The target was a post-transcriptional regulator from Salibacterium.

Target sequence: MNAFKEQWIKYKIAEMRPEDILQYARVFGVPMMPEEAAVILHVVQTHSWSIDDASTHQPVFNAIQKNVSPETFQAVKQLYHQYMT

Starting minibinder: NEEEFEEEIRLARKILEAIFEEARENGVSESQIEKMRELRRRVMRFVEEEEEGEGDEEEKKRRIDIALFALALLLQIMLDKALDEQKKKN

Here is the predicted structure of the unmutated complex.
Amino acid sequence: MNAFKEQWIKYKIAEMRPEDILQYARVFGVPMMPEEAAVILHVVQTHSWSIDDASTHQPVFNAIQKNVSPETFQAVKQLYHQYMT
Amino acid sequence: NEEEFEEEIRLARKILEAIFEEARENGVSESQIEKMRELRRRVMRFVEEEEEGEGDEEEKKRRIDIALFALALLLQIMLDKALDEQKKKN
Repeated sequence: MNAFKEQWIKYKIAEMRPEDILQYARVFGVPMMPEEAAVILHVVQTHSWSIDDASTHQPVFNAIQKNVSPETFQAVKQLYHQYMT
Repeated sequence: NEEEFEEEIRLARKILEAIFEEARENGVSESQIEKMRELRRRVMRFVEEEEEGEGDEEEKKRRIDIALFALALLLQIMLDKALDEQKKKN
């Protein structure tokens, strides 16, 4: 992915709101509290990560895991395995 | 503003079409394409409900734009993985 694509992603994520995270959680049947959605968005906005570099993804997942319920995190992991593997 | 969201929505729809066209052109399996279609159907159901729902039209278009962006991002990730897996088999 080139630098233009990375800038576009950053721009769109900066415009996101916690309720957008909640809406996607509802679409996929993931249990999530409003404060959990806000933490997830904050982690995504503040961590240094790249869509093309999987080694940058684990610190983001670790931060999310520390801040959401085990049930929420387990559901997120299950969706990741269902669609991304 | 509402016009900007409409333009971004139109772009996102074109990107979604291009992703599926690239998958077919590069021989991505029908089972993988069906997984991508399933993801699109789930998100498009939300988009349709949003279009029919009550509320401010500018906010509805903002939410639709963001939903289509996230869908395009997820589908692009799925496509990139599928293409990488084909390279490893070859």

All structures and binding outcomes described here were computed, and none was measured.

The first mutant, R62H, was predicted to bind worse than the starting design. On the binder's third helix, R62 had formed a salt bridge with target D20 and packed against target R17 despite their like charges. Histidine still lay against both and hydrogen bonded to D20, but it is shorter and mostly uncharged. A long, positive side chain probably suited this spot better, and the starting design remained the incumbent.

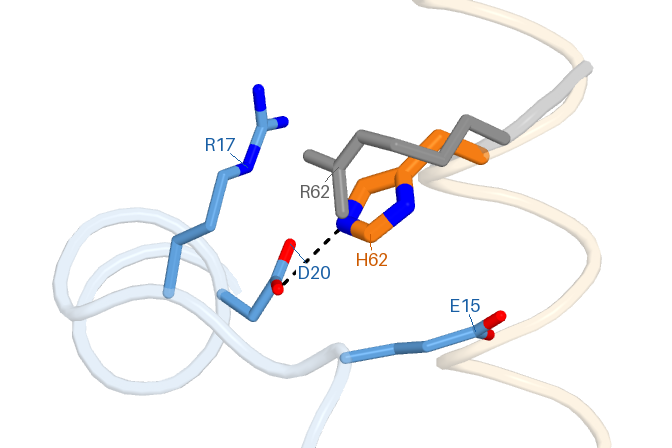
R62H is shown near target E15, R17 and D20, with the old side chain in gray, the new one in orange and target residues in blue. Here and below, any dashes link polar atoms that lie close in one sampled model; some don't hold up in repeat predictions, and the text doesn't count them.

With L74M, also on the third helix, the modelled interface improved. Leucine had only grazed target Y24 and M84, whereas methionine packed against both. Its longer, unbranched side chain plausibly reached a hydrophobic surface that leucine could not cover. Nearby, binder R42 gained a hydrogen bond to the backbone of target V27, and binder V43 met target F28. This mutant became the incumbent.

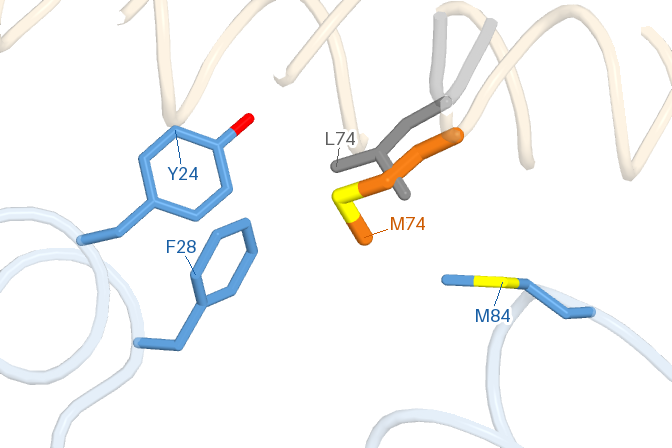
L74M is shown with target Y24, F28 and M84.

F69G+M74T came out behind in the prediction and was discarded. Binder F69 had rested on target W8, I9, K12 and I13, while glycine, which has no side chain, retained only a faint touch on W8 and K12. Threonine likewise fell short of target Y24 and M84. Both substitutions removed hydrophobic surface, and glycine also tends to destabilize helices, so either could have been responsible.

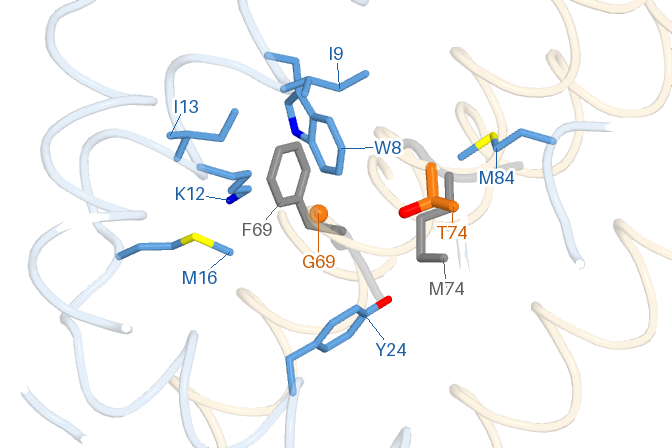
F69G+M74T is shown with target W8, I9, K12, I13, M16, Y24 and M84.

Predicted affinity decreased sharply with D65S+Q76N, both on the third helix. Binder D65 had made a salt bridge with target K12, which serine reduced to a hydrogen bond. Binder Q76 had packed on target M1 and I51 and hydrogen bonded to target K5, but the shorter asparagine merely lay against K5. The lost charge pair and the lost reach may both have mattered, and neither substitution was kept.

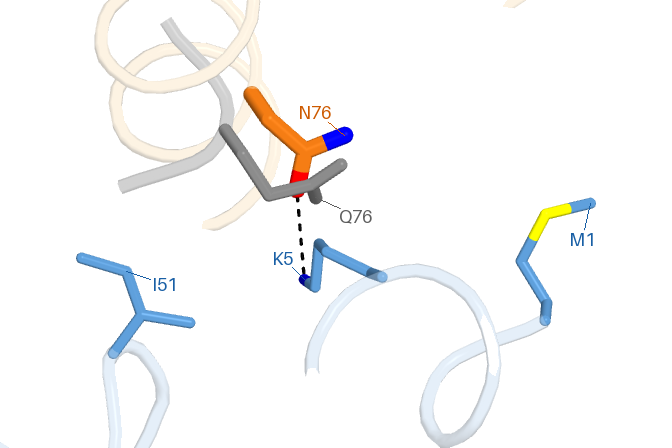
Q76N is shown with target M1, K5 and I51.

I77L left the modelled interaction about as strong as before. Leucine packed on target I51 and M84 just as isoleucine had. The two side chains share their size and hydrophobicity, and this part of the third helix seemed indifferent to where the branch lay. The incumbent stayed, with I77.

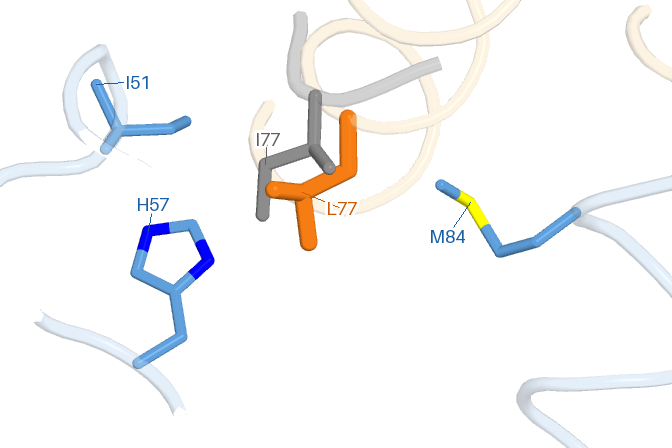
I77L is shown with target I51, H57 and M84.

V43W, on the second helix, was predicted to bind far worse and was dropped. Tryptophan touched the same target residues as valine, Y24 and F28, but the surrounding contacts suffered. Binder R42 lost its hydrogen bond to target V27, while target Y24 lost both its bond to the backbone of binder L71 and its packing with binder M74. The large ring probably crowded a space that valine already filled.

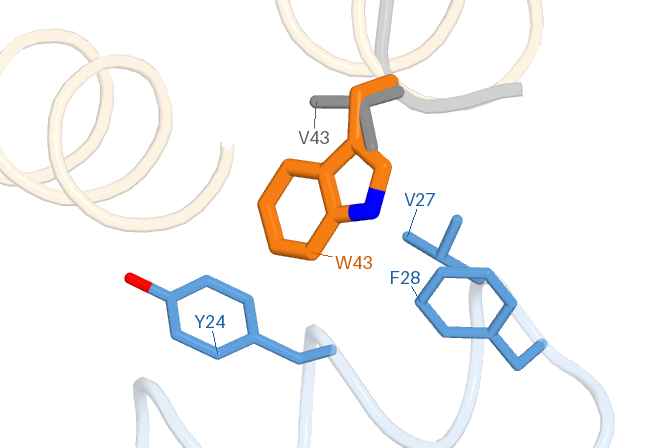
V43W is shown with target Y24, V27 and F28.

The modelled interface deteriorated severely with R62D. Where arginine had paired with target D20 and leaned on target R17, aspartate found no lasting partner. Although it might seem a match for R17, it is short and brings negative charge toward target D20 and E15. Together with the histidine result, this suggested a preference for length and positive charge, and R62 was retained.

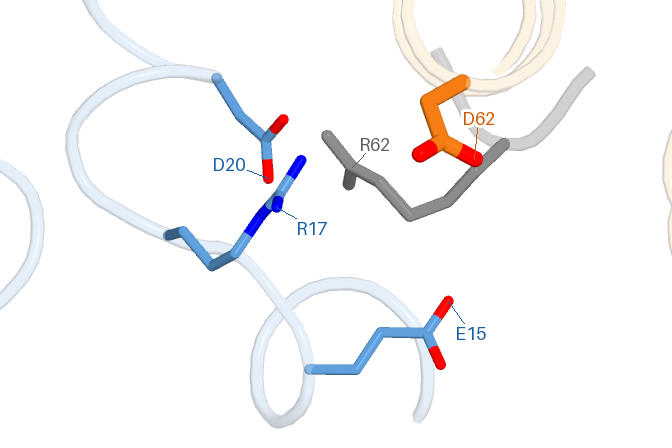
R62D is shown with target E15, R17 and D20.

E59I+E85S came out behind the incumbent in the prediction and was set aside. Binder E59, early in the third helix, had formed a salt bridge with target R17, which isoleucine could not replace. Binder position 85 made no consistent contact as either glutamate or serine. The broken charge pair was the likelier cause, although the substitutions were not tested separately.

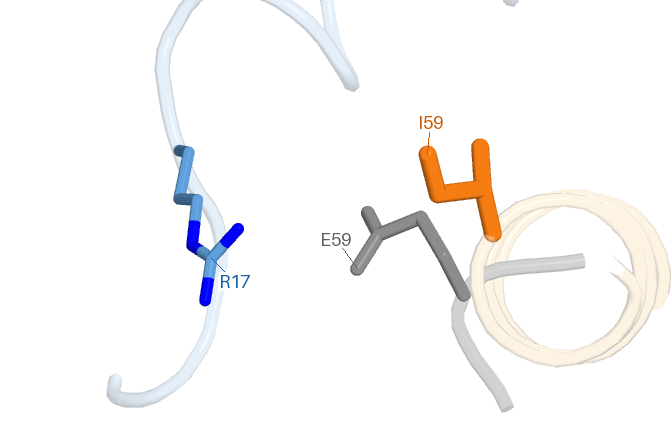
E59I is shown with target R17.

For R42K+F69V, predicted affinity was essentially unchanged, and the incumbent stood. Lysine at binder position 42 gave up arginine's hydrogen bond to the backbone of target V27 but packed on V27 and F28. Valine at binder position 69 lost target I13 while keeping W8, I9 and K12, and binder A12 and I15 gained contacts with target W8 and K5, respectively. In this combination a smaller hydrophobic residue apparently sufficed at 69.

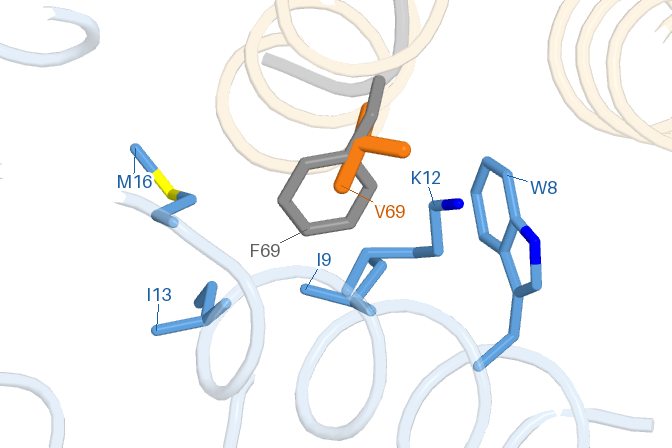
F69V is shown with target W8, I9, K12, I13 and M16.

D65W+L73N was predicted to bind much worse and was rejected. Binder D65 had paired with target K12, and binder L73 had nestled against target I9, W49 and I51. The mutant could not be placed on the target with confidence, so its new contacts could not be read. Putting a polar amide into a hydrophobic patch is usually costly, but replacing a charge with a bulky ring may also have contributed.

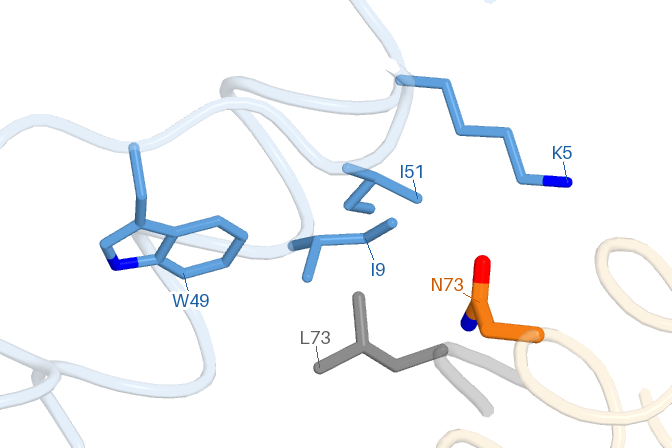
L73N is shown with target K5, I9, W49 and I51.

The modelled interaction got weaker with the single substitution D65Y, which was not adopted. Tyrosine packed on target K12 and hydrogen bonded to it, replacing aspartate's salt bridge. Elsewhere, binder R42 lost its bond to target V27, binder A72 left target W8, and binder I77 left target I51. The cost may have come from these wider shifts as much as from the missing charge.

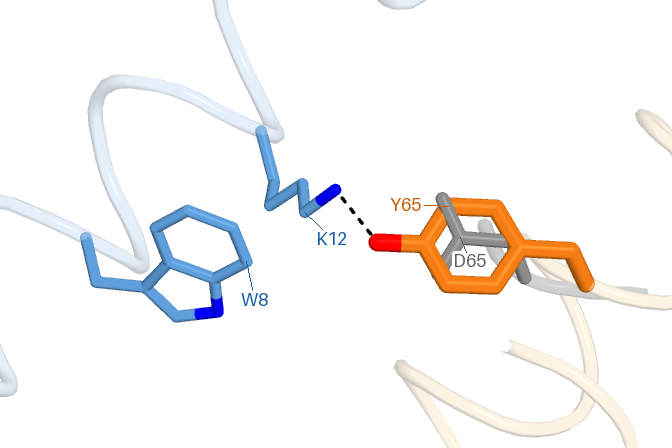
D65Y is shown with target W8 and K12.

A70L came out ahead in the prediction. From the middle of the binder's third helix, alanine had reached only target Y24. Leucine kept that contact and extended to target M16, with no other contacts changing. The added hydrophobic bulk most likely filled space that the methyl group had left empty. This mutant, carrying A70L and L74M, became the incumbent.

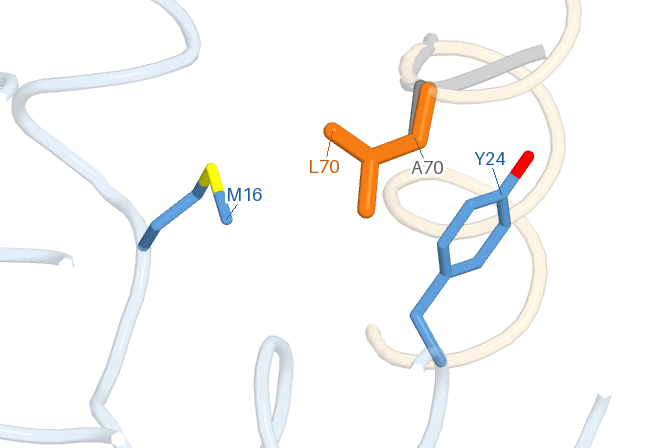
A70L is shown with target M16 and Y24.

One position along, L71Y made the modelled interaction far weaker and was abandoned. Both leucine and tyrosine hydrogen bonded to target Y24 through the binder's backbone, so the new ring added no interaction, and binder V43 lost its packing on target F28. These contacts did not explain so large a drop. Tyrosine may have disturbed the packing of the binder's own helices.

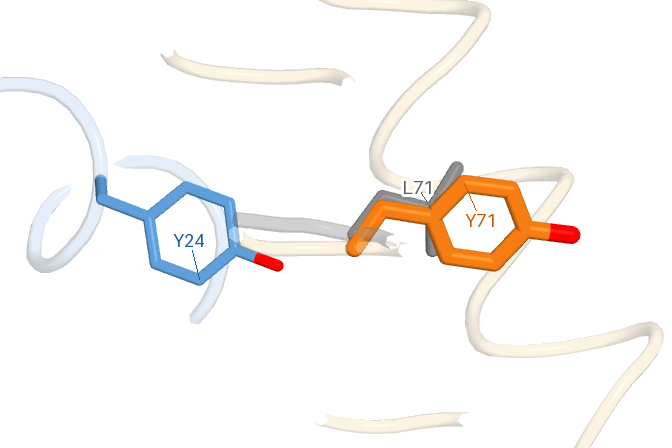
L71Y is shown with target Y24.

R62K+I77S was predicted to bind about as well as the incumbent and did not replace it. Lysine lost the salt bridge to target D20 but stayed against target R17 and hydrogen bonded to the backbone of target E15. Serine gave up target I51, while keeping contact with target M84 and bonding to its backbone. The new bonds may have offset the losses. Lysine's showing also fitted the idea that length and positive charge mattered more at binder position 62 than one particular salt bridge.

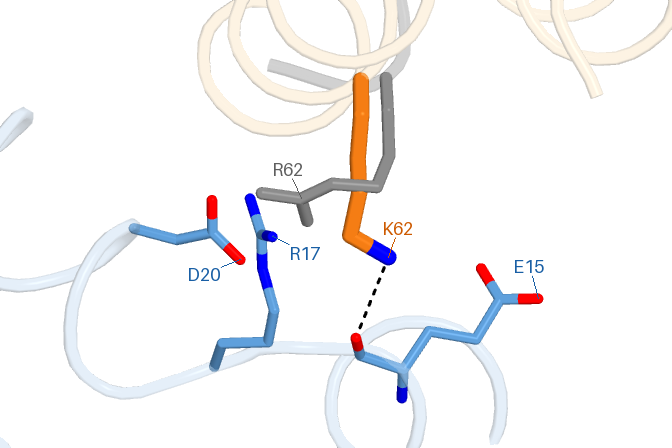
R62K is shown with target E15, R17 and D20.

Predicted affinity decreased with V43F, and valine was kept. Like tryptophan earlier, phenylalanine reached only the partners valine already had, target Y24 and F28. Binder I66 shifted from target D20 toward target E15 and Y24, and the first helix lost the salt bridge from binder E8 to target K12 and the packing of binder I15 on target W8. Excess bulk at position 43 again seemed to unsettle the binder's fit.

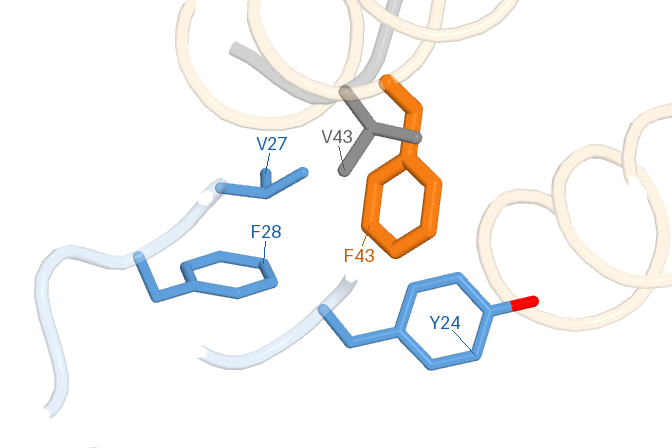
V43F is shown with target Y24, V27 and F28.

I15M+R63I made no appreciable difference to the modelled interface and was not carried forward. On the binder's first helix, methionine packed on target W8 as isoleucine had. At binder position 63, both arginine and isoleucine only skimmed target D20 and Q23. A conservative swap paired with a peripheral one evidently changed little.

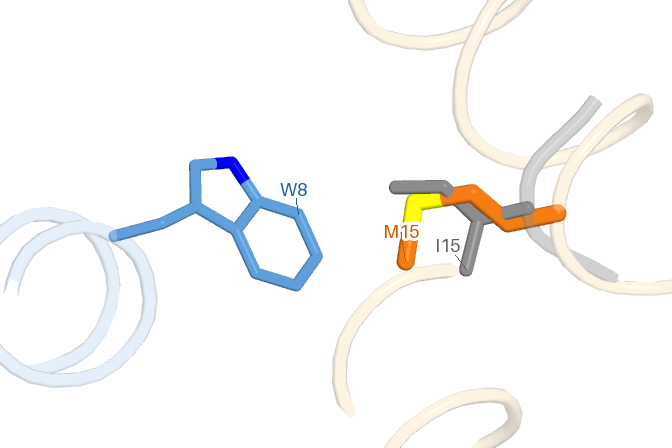
I15M is shown with target W8.

D65Y, now made in the incumbent containing L70, came out about level in the prediction, so D65 stayed. Tyrosine again traded the salt bridge with target K12 for packing and a hydrogen bond. This time binder K35 and R62 gained bonds to the backbones of target Q82 and E15, respectively, and binder M74 reached target Y83, although binder I15 and Q76 lost some packing. The salt bridge thus appeared replaceable in one background, even though the same substitution had been costly in another.

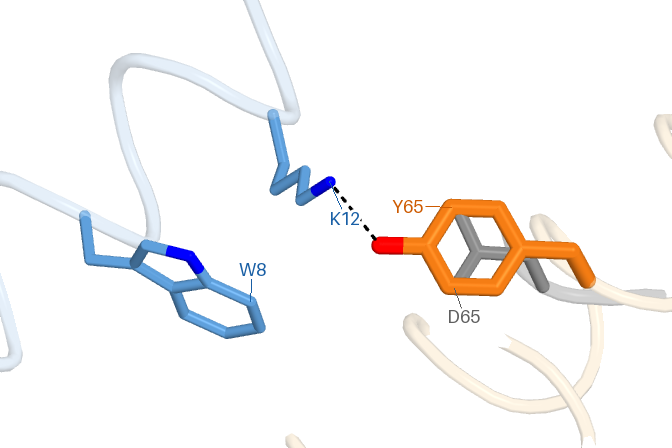
D65Y in the L70 background is shown with target W8 and K12.

With L39P+D80N, predicted affinity increased. Proline in the binder's second helix preserved leucine's packing on target F28 and Y83. Binder D80 had sat close to the like charge of target D52, whereas neutral asparagine hydrogen bonded to D52 and to the backbone of target I51. Binder F69, M74 and I77 also picked up target M16, F28 and H57, respectively. Turning repulsion into hydrogen bonding was an attractive explanation, but proline's share could not be separated. The new incumbent carried both substitutions.

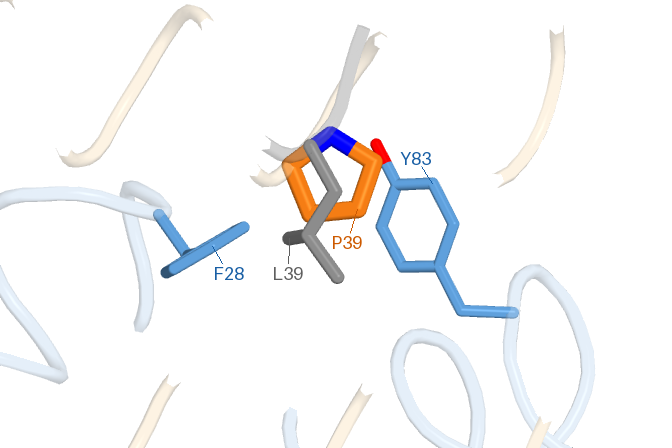
L39P is shown with target F28 and Y83.

E85R left predicted affinity much as it was, and the incumbent held. Near the end of the third helix, glutamate had made no persistent contact. Arginine hydrogen bonded to the backbone of T85, the target's last residue, and binder K81 gained packing on target M84. A bond at such an exposed chain end competes with water and probably contributed little.

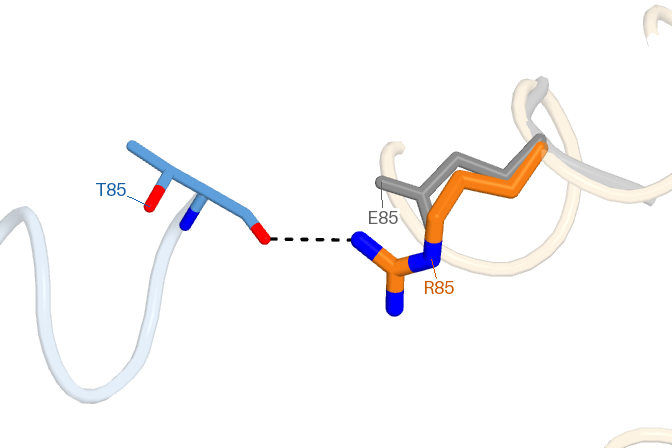
E85R is shown with target T85.

The best design overall combined L39P, A70L, L74M and D80N. It was predicted to bind far better than the starting design, and its interface was modelled with confidence.

Final minibinder: NEEEFEEEIRLARKILEAIFEEARENGVSESQIEKMREPRRRVMRFVEEEEEGEGDEEEKKRRIDIALFLLALMLQIMLNKALDEQKKKN

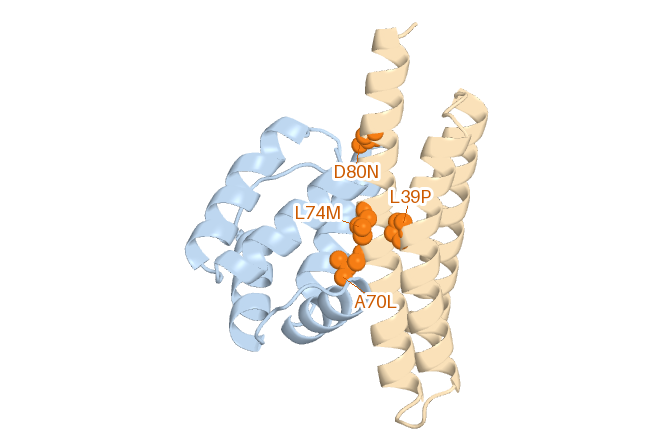
The final complex is shown with the target in pale blue, the binder in pale orange and the side chains that differ from the start as orange spheres.

For this target, the predictions favored a hydrophobic face along the binder's third helix. The clearest gains came from leucine at binder position 70, against target M16 and Y24, and methionine at 74, which finally lay against target F28, Y83 and M84. Binder I66, F69, L73, I77 and M78 completed that face, with F69 covering the patch around target W8 and I9. Valine at 69 and serine at 77 were tolerated in double mutants, and leucine at 77 on its own. On the second helix, compact residues at binder positions 39 and 43 suited target F28 and its neighbors, with R42 and F46 alongside target V27.

Around this core, the predictions favored a long, positive side chain at binder position 62 near target D20, glutamate at 59 facing target R17, and aspartate at 65 facing target K12, though tyrosine matched it in one background. Glutamine at 76 and a neutral amide at 80, beside target D52, were also favored, on evidence from paired substitutions. The predictions argued against aromatic bulk at binder positions 43 and 71 and against histidine or aspartate at 62. With less certainty about the individual positions, they also warned against stripping hydrophobic side chains from 69, 73 and 74.